The target is a conjugal transfer protein from Pseudomonas: MKKFFASTIKFYEEDEVLVIALGDDPVAPSNFMIITRLDDEDNATVNDGIGFQTDQAEYEMHDAIEKVILRPDSLEVVVKSEFGGFFGGLSILAEIPQESHDSSGKVCILKDALQNIFSGAQVELVV

The starting binder is a nanobody, numbered sequentially along its chain: QVQLVESGGGMVQPGGSLRLSCAASGFTFSKYSMSWVRRAPGKGPEWVSTISRPEFGKSYADSVKGRFTISRDNAKNTLYLQMNSLKPEDTALYYCATIKRSSDPEYDHWGQGTQVTVSS

This is the structural model for those sequences.
Amino acid sequence: MKKFFASTIKFYEEDEVLVIALGDDPVAPSNFMIITRLDDEDNATVNDGIGFQTDQAEYEMHDAIEKVILRPDSLEVVVKSEFGGFFGGLSILAEIPQESHDSSGKVCILKDALQNIFSGAQVELVV
Amino acid sequence: QVQLVESGGGMVQPGGSLRLSCAASGFTFSKYSMSWVRRAPGKGPEWVSTISRPEFGKSYADSVKGRFTISRDNAKNTLYLQMNSLKPEDTALYYCATIKRSSDPEYDHWGQGTQVTVSS
Repeated sequence: MKKFFASTIKFYEEDEVLVIALGDDPVAPSNFMIITRLDDEDNATVNDGIGFQTDQAEYEMHDAIEKVILRPDSLEVVVKSEFGGFFGGLSILAEIPQESHDSSGKVCILKDALQNIFSGAQVELVV
Repeated sequence: QVQLVESGGGMVQPGGSLRLSCAASGFTFSKYSMSWVRRAPGKGPEWVSTISRPEFGKSYADSVKGRFTISRDNAKNTLYLQMNSLKPEDTALYYCATIKRSSDPEYDHWGQGTQVTVSS
């Protein structure tokens, strides 16, 4: 299991791509995970529109996420078993800072963003 | 029509620097993660670096980590690779590429490449 401290958490939409990004620096993270969604008529399935990238991955892999677990202090992404080598492990965990007075608000926003990004997808979301 | 045009290659001595550019057109550049891939003489393609859409997520092959820096300018539809401390082993044809959106990914579109030659 890879772990890192997510001092930076970003949510946005650019050119119809929904993005959730967690990293250990706002500008040049050494450790990060990025979950994306783009609905496109050329996607074979809803899941093909869902991308996942980390600092360990050669590129953004689509339809690679098996399960996402949101806890008050962490976000864990479990990838499908065939992609464990590609990501350097089956599980990537981002620790969510608890020092901010708005940390529970950020977790609620992250929960809503995850529910939106995985809407209609075959990904187990545990929130 | 998708077009990717690499430039900035050339001949340099070991320890030198080059900056590669990739001009993209015919697609919405900001929707795609972009990669640099190189092909040395007599070898297959070797992944060099990838940058995610927010420019925030940058990944590098171990052989170039600390020496190469990937960046992008989405307003100009341009991908960059700053290459420092160049070694003879970096000699290759360098391509920028998009990656197919699927669970069975392959590089989808390629440029024509720009040659980098590192020799004394």

All structures and effects described here come from computational prediction rather than measurement, and real binding may differ.

Is the predicted effect of the binder change G57A on affinity enhancing, neutral or detrimental? Detrimental. G57, in CDR2, only grazes the target's F32, I34 and Q53, and with alanine there the binder cannot be placed reliably. The added methyl may lack room, or the loop may need a backbone shape that glycine adopts more easily. The starting design remains the running best.

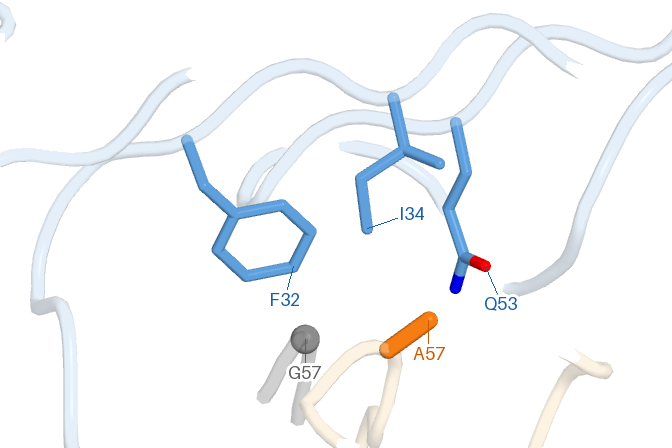
G57A beside target F32, I34 and Q53, with the old side chain in gray, the new one in orange and target residues in blue. In every panel, a dashed line is a polar contact in that particular model; some don't hold up in repeat predictions, and the text doesn't count them.

What is the likely effect of making P54V and G57A together in CDR2? Likely a loss in binding. P54 rests against the target's Y12 and I34, but this variant yields no dependable complex to compare with it. Valine evidently does not make up for alanine at 57, and the pair is dropped.

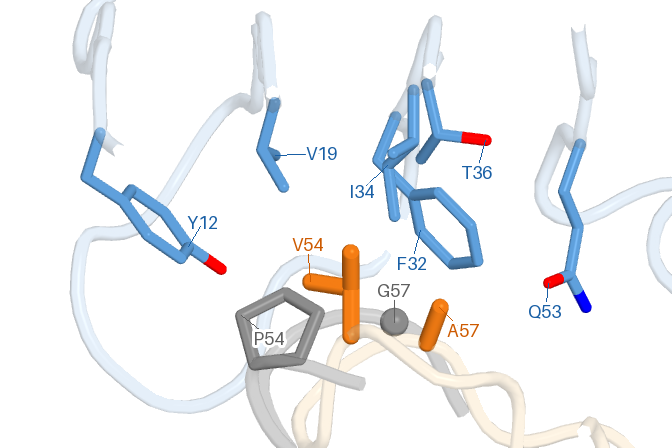
P54V and G57A with target Y12, V19, F32, I34, T36 and Q53.

If P54V were made alone, would the binder lose grip on the target? Yes, its grip is expected to loosen. Again no clear binding arrangement emerges. Proline restricts the backbone as well as offering a nonpolar surface, so in this sequence it may help hold CDR2 against target Y12 and I34.

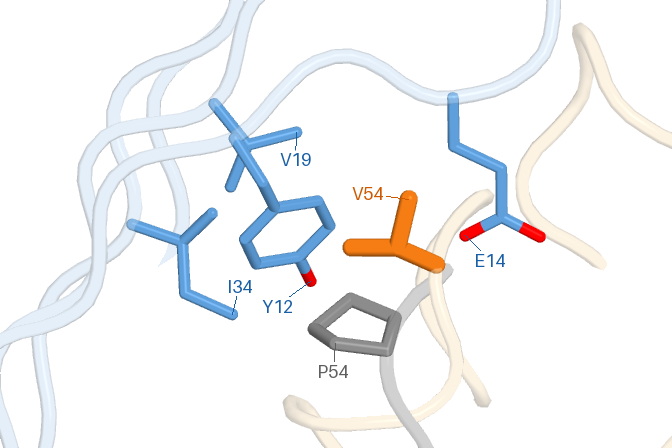
P54V with target Y12, E14, V19 and I34.

Is complex formation favoured or disfavoured by K31R in CDR1 together with S52N in CDR2? Favoured, according to the prediction. Like lysine, R31 forms a salt bridge with target E16 and lies against V17 and L38, but it also hydrogen-bonds to the backbone of target D15. Where S52 scarcely reached the target's I34 and Q53, the longer asparagine meets both and hydrogen-bonds to Q53.

Elsewhere, binder S59 gains a hydrogen bond to the backbone of target E58, while binder Y107 loses its bond to E58 and binder R53 leaves target T36. Either change could account for the gain, and both enter the new running best.

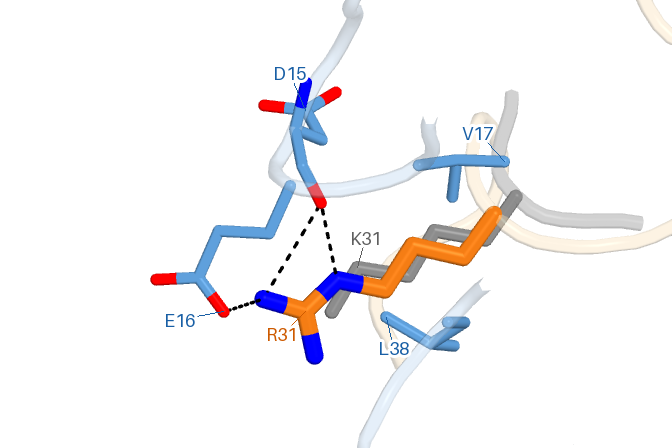
K31R with target D15, E16, V17 and L38.

Is the R53I variant a stronger binder than the running best? No, it is predicted to be about equivalent. R53, in CDR2, touches target V17 and forms a salt bridge with target E60, whereas isoleucine only skims the target's Y12, V17, V19 and T36. CDR3 may compensate: its R101 switches salt-bridge partner from target D40 to E60, and its S102 and Y107 gain hydrogen bonds to target H62 and E58, respectively. The change is not kept.

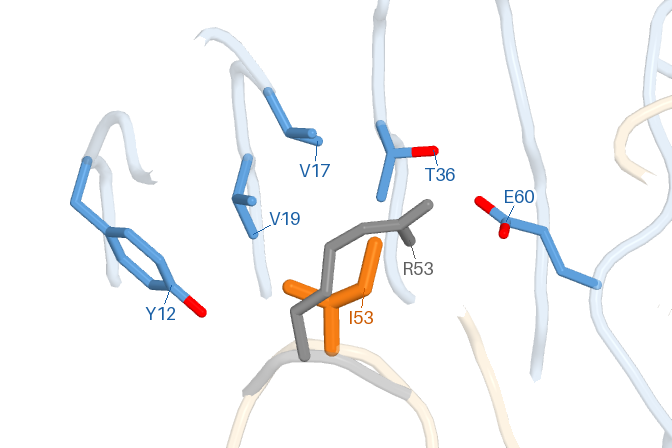
R53I with target Y12, V17, V19, T36 and E60.

Would you class N52R plus S103W as enhancing, neutral or detrimental to affinity? Strongly detrimental in the model, which finds no trustworthy complex. N52 had fitted against target I34 and Q53, while S103, in CDR3, lay at the fringe of target D48, M61, H62, D63 and F83. Both replacements are much bulkier, so crowding is plausible, though neither can be singled out.

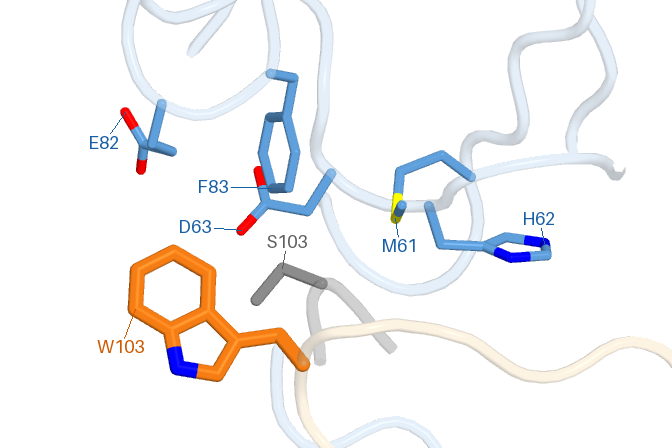
S103W, with the variant laid onto the earlier design's pose, near target M61, H62, D63, E82 and F83.

What is S30K, in CDR1, likely to do? It is likely to weaken binding. Lysine might seem a natural partner for the target's acidic D15, but here it merely leans on that residue, where serine made a hydrogen bond. Binder T28 also loses contact with target D15, and binder R31 with target L38. Gains elsewhere, including a hydrogen bond from binder R53 to target T36, apparently fall short, and serine stays.

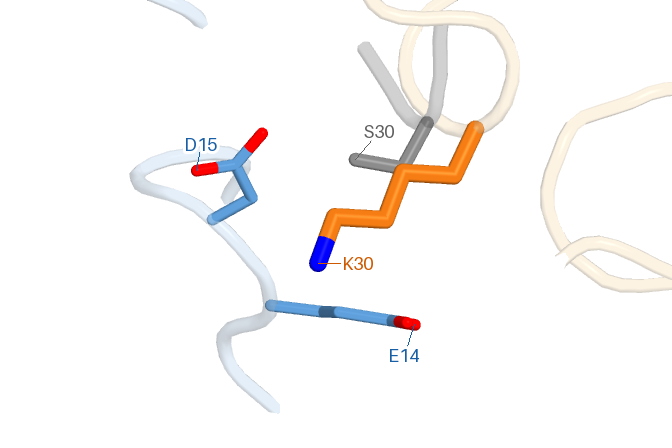
S30K with target E14 and D15.

Would a variant carrying R53I and S102G lose grip on the target? No, its modelled grip stays about the same. Isoleucine again gives up the salt bridge to target E60. In CDR3, S102 had made only glancing contact, and glycine there forms a backbone-to-backbone hydrogen bond with target D48. Binder W47 and S59 gain hydrogen bonds to target E58 and Q53, while binder R101 loses its salt bridge to target D40. These shifts seem to cancel, and the running best is unchanged.

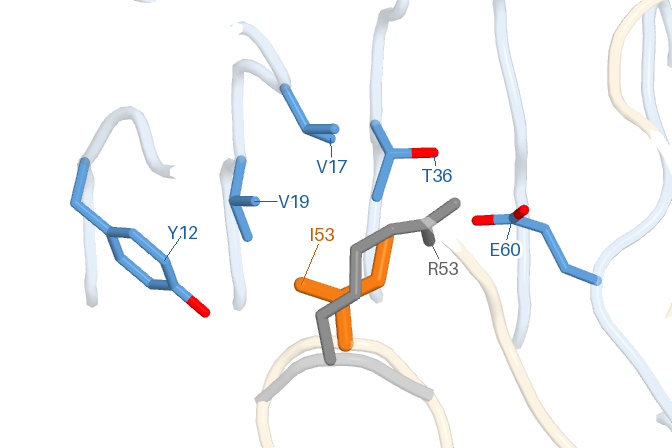
R53I near target Y12, V17, V19, T36 and E60.

Do F56H and I99N together favour or disfavour complex formation? They are predicted to disfavour it greatly, leaving no well-defined complex. F56, in CDR2, covers a broad target patch formed by T8, K10, A21, G23, P29, F32 and I34, and I99, in CDR3, sits against target Y59. Both changes put more polar groups on largely nonpolar surfaces, which probably costs packing, although their separate effects are unknown.

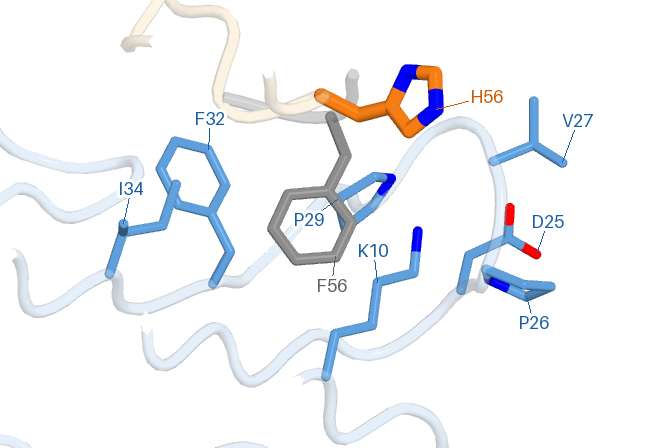
F56H with target residues including K10, P29, F32 and I34.

With R31 and N52 now in place, does P54V give a stronger binder than the running best? Yes, it is predicted to be stronger. Proline here touches target V19, A21 and I34, and valine keeps V19 and I34. Binder R53 gains a hydrogen bond to the backbone of target E14, and binder R31 and S59 settle against target D15 and E58, although binder T50 loses its hold on target E58 and Y59.

The same change hurt the starting design, so its effect depends on the surrounding sequence. Perhaps R31 or N52 anchors the loops well enough that a freer backbone becomes useful. V54 is carried forward.

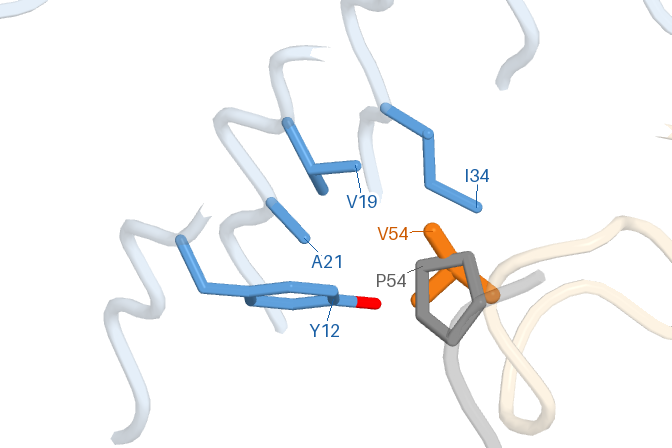
P54V with target Y12, V19, A21 and I34.

Is R31K combined with T50W enhancing, neutral or detrimental? It is severely detrimental to predicted affinity, and the binder's placement becomes uncertain. R31 had engaged target D15, E16, V17 and L38, while T50, in CDR2, only brushed target E58 and Y59. Since lysine at 31 allowed a complex in the starting design, the bulky tryptophan is the likelier cause, but this variant does not isolate it.

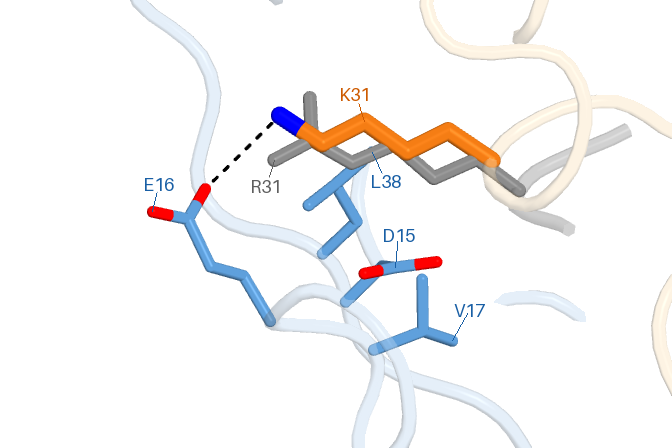
R31K with target D15, E16, V17 and L38.

What effect would you expect from S30Y with S102T? Likely a large loss in binding. Tyrosine lies against target D15 without serine's hydrogen bond. Its CDR1 neighbours suffer too: T28 leaves target D15, and R31 loses both its bond to that residue's backbone and its contact with target V17. In CDR3, threonine remains as marginal as serine was. The pattern suggests that the large ring disturbs CDR1, though S102T may contribute.

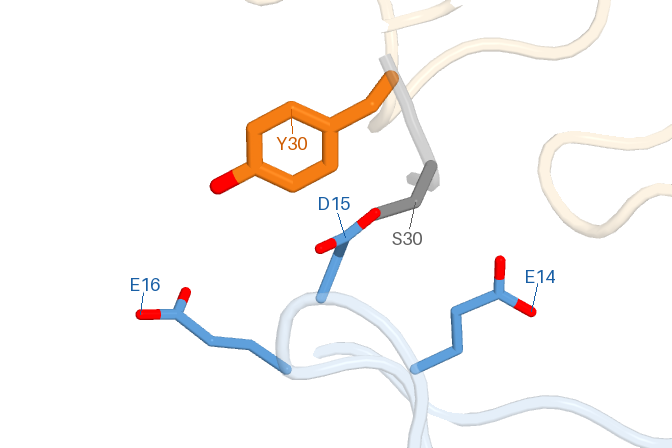
S30Y with target E14, D15 and E16.

If the S33H variant were made, would its grip on the target weaken? Yes, it is expected to loosen greatly. S33, in CDR1, hardly reaches target E60, whereas histidine rests on it and forms a hydrogen bond. Binder N74 also gains a hydrogen bond to target E14. These contacts do not explain the loss, a reminder that added interactions need not improve a design.

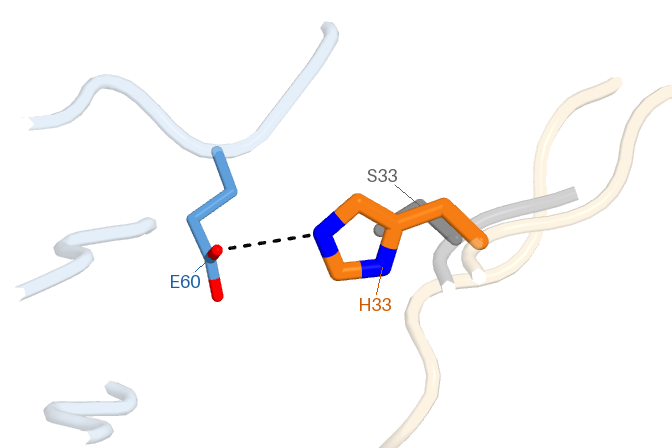
S33H with target E60.

Is complex formation favoured or disfavoured by S30K now that the binder carries V54? Heavily disfavoured, the model suggests. This time lysine does form a salt bridge with target D15, in place of serine's hydrogen bond. Yet binder T28 and R31 no longer pack against D15, and R31 also loses target V17. As with tyrosine, a long side chain at 30 seems to cost its neighbours their close fit, even when its charge is complementary.

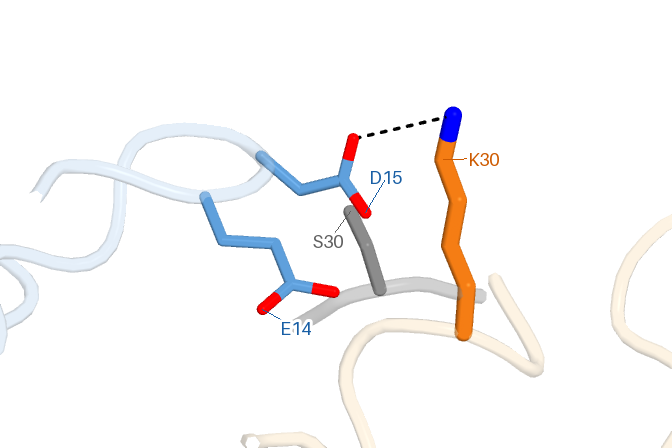
S30K beside target E14 and D15.

Does a variant with F56H and S59F, both in CDR2, bind more strongly than the running best? No, it is predicted to be far weaker, with no credible docked structure. F56 had covered the patch around target A21, P29, F32 and I34, and S59 had hydrogen-bonded to the backbone of target E58, which a phenylalanine side chain cannot do. Both variants containing F56H fare badly, which points to a need for the nonpolar ring, but each carries a second change.

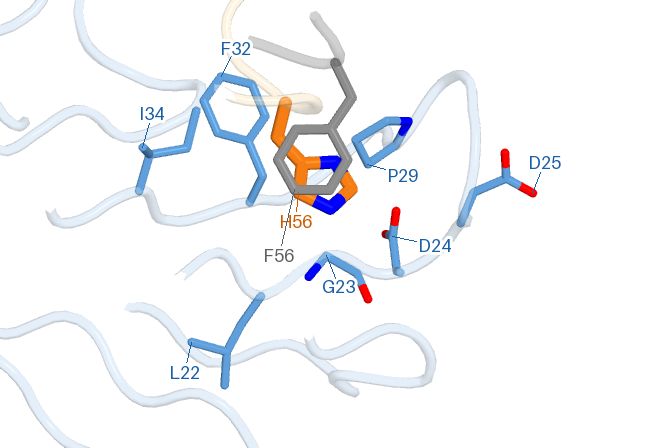
F56H, with the variant laid onto the earlier design's pose, near target residues including G23, P29, F32 and I34.

How would you class the effect of S59K on affinity: enhancing, neutral or detrimental? Enhancing, as computed. Lysine trades serine's hydrogen bond to the backbone of target E58 for one to the backbone of D55, and lies along the target's D55, A57 and E58. Binder N52 also gains a hydrogen bond to target E60. A long, positively charged side chain plausibly suits this acidic loop, although no salt bridge appears. The change is kept.

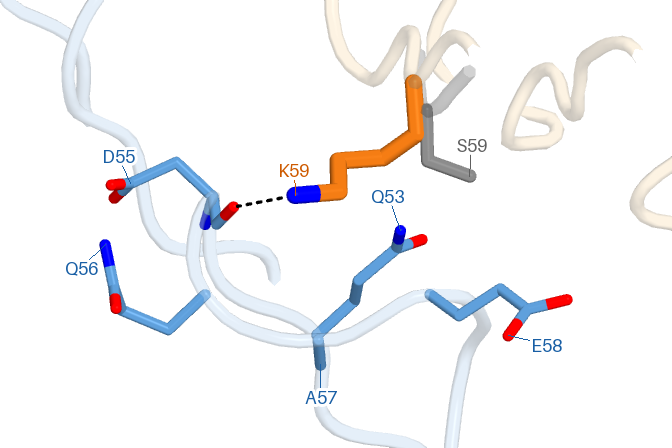
S59K with target Q53, D55, Q56, A57 and E58.

The best design overall carries K31R, S52N, P54V and S59K, and is predicted to bind far better than the start, with a confidently modelled interface: QVQLVESGGGMVQPGGSLRLSCAASGFTFSRYSMSWVRRAPGKGPEWVSTINRVEFGKKYADSVKGRFTISRDNAKNTLYLQMNSLKPEDTALYYCATIKRSSDPEYDHWGQGTQVTVSS

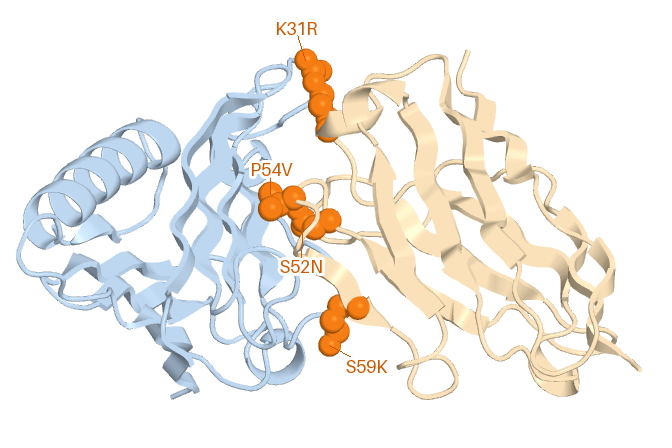
The whole final complex, with the target in pale blue, the binder in pale orange and the side chains that differ from the start as orange spheres.

For this target, the predictions favour a binder that combines nonpolar packing with well-placed hydrogen-bond donors. In CDR2, that means phenylalanine at 56 over the target patch around A21, P29, F32 and I34, and glycine at 57. Valine at 54 suits target V19 and I34, but helps only after the changes at 31 and 52. The favoured polar residues are asparagine at 52, bonding to target Q53 and E60, and lysine at 59, reaching along target D55 to E58. Position 53 is more forgiving, accepting isoleucine about as well as arginine in the variants tried.

In CDR1, the predictions favour a small serine at 30 and arginine at 31 against the target's acidic D15 and E16. CDR3 keeps I99 and P105 on target Y59, with its R101 and S102 meeting target H62.

The changes to avoid are long or bulky side chains at binder position 30, histidine at 33 and alanine at 57. Large residues at 50, 52 and 103, phenylalanine at 59 and polar replacements at 56 and 99 are also suspect, though they appear only in paired changes. A new hydrogen bond or salt bridge is best judged by what happens to the interface around it.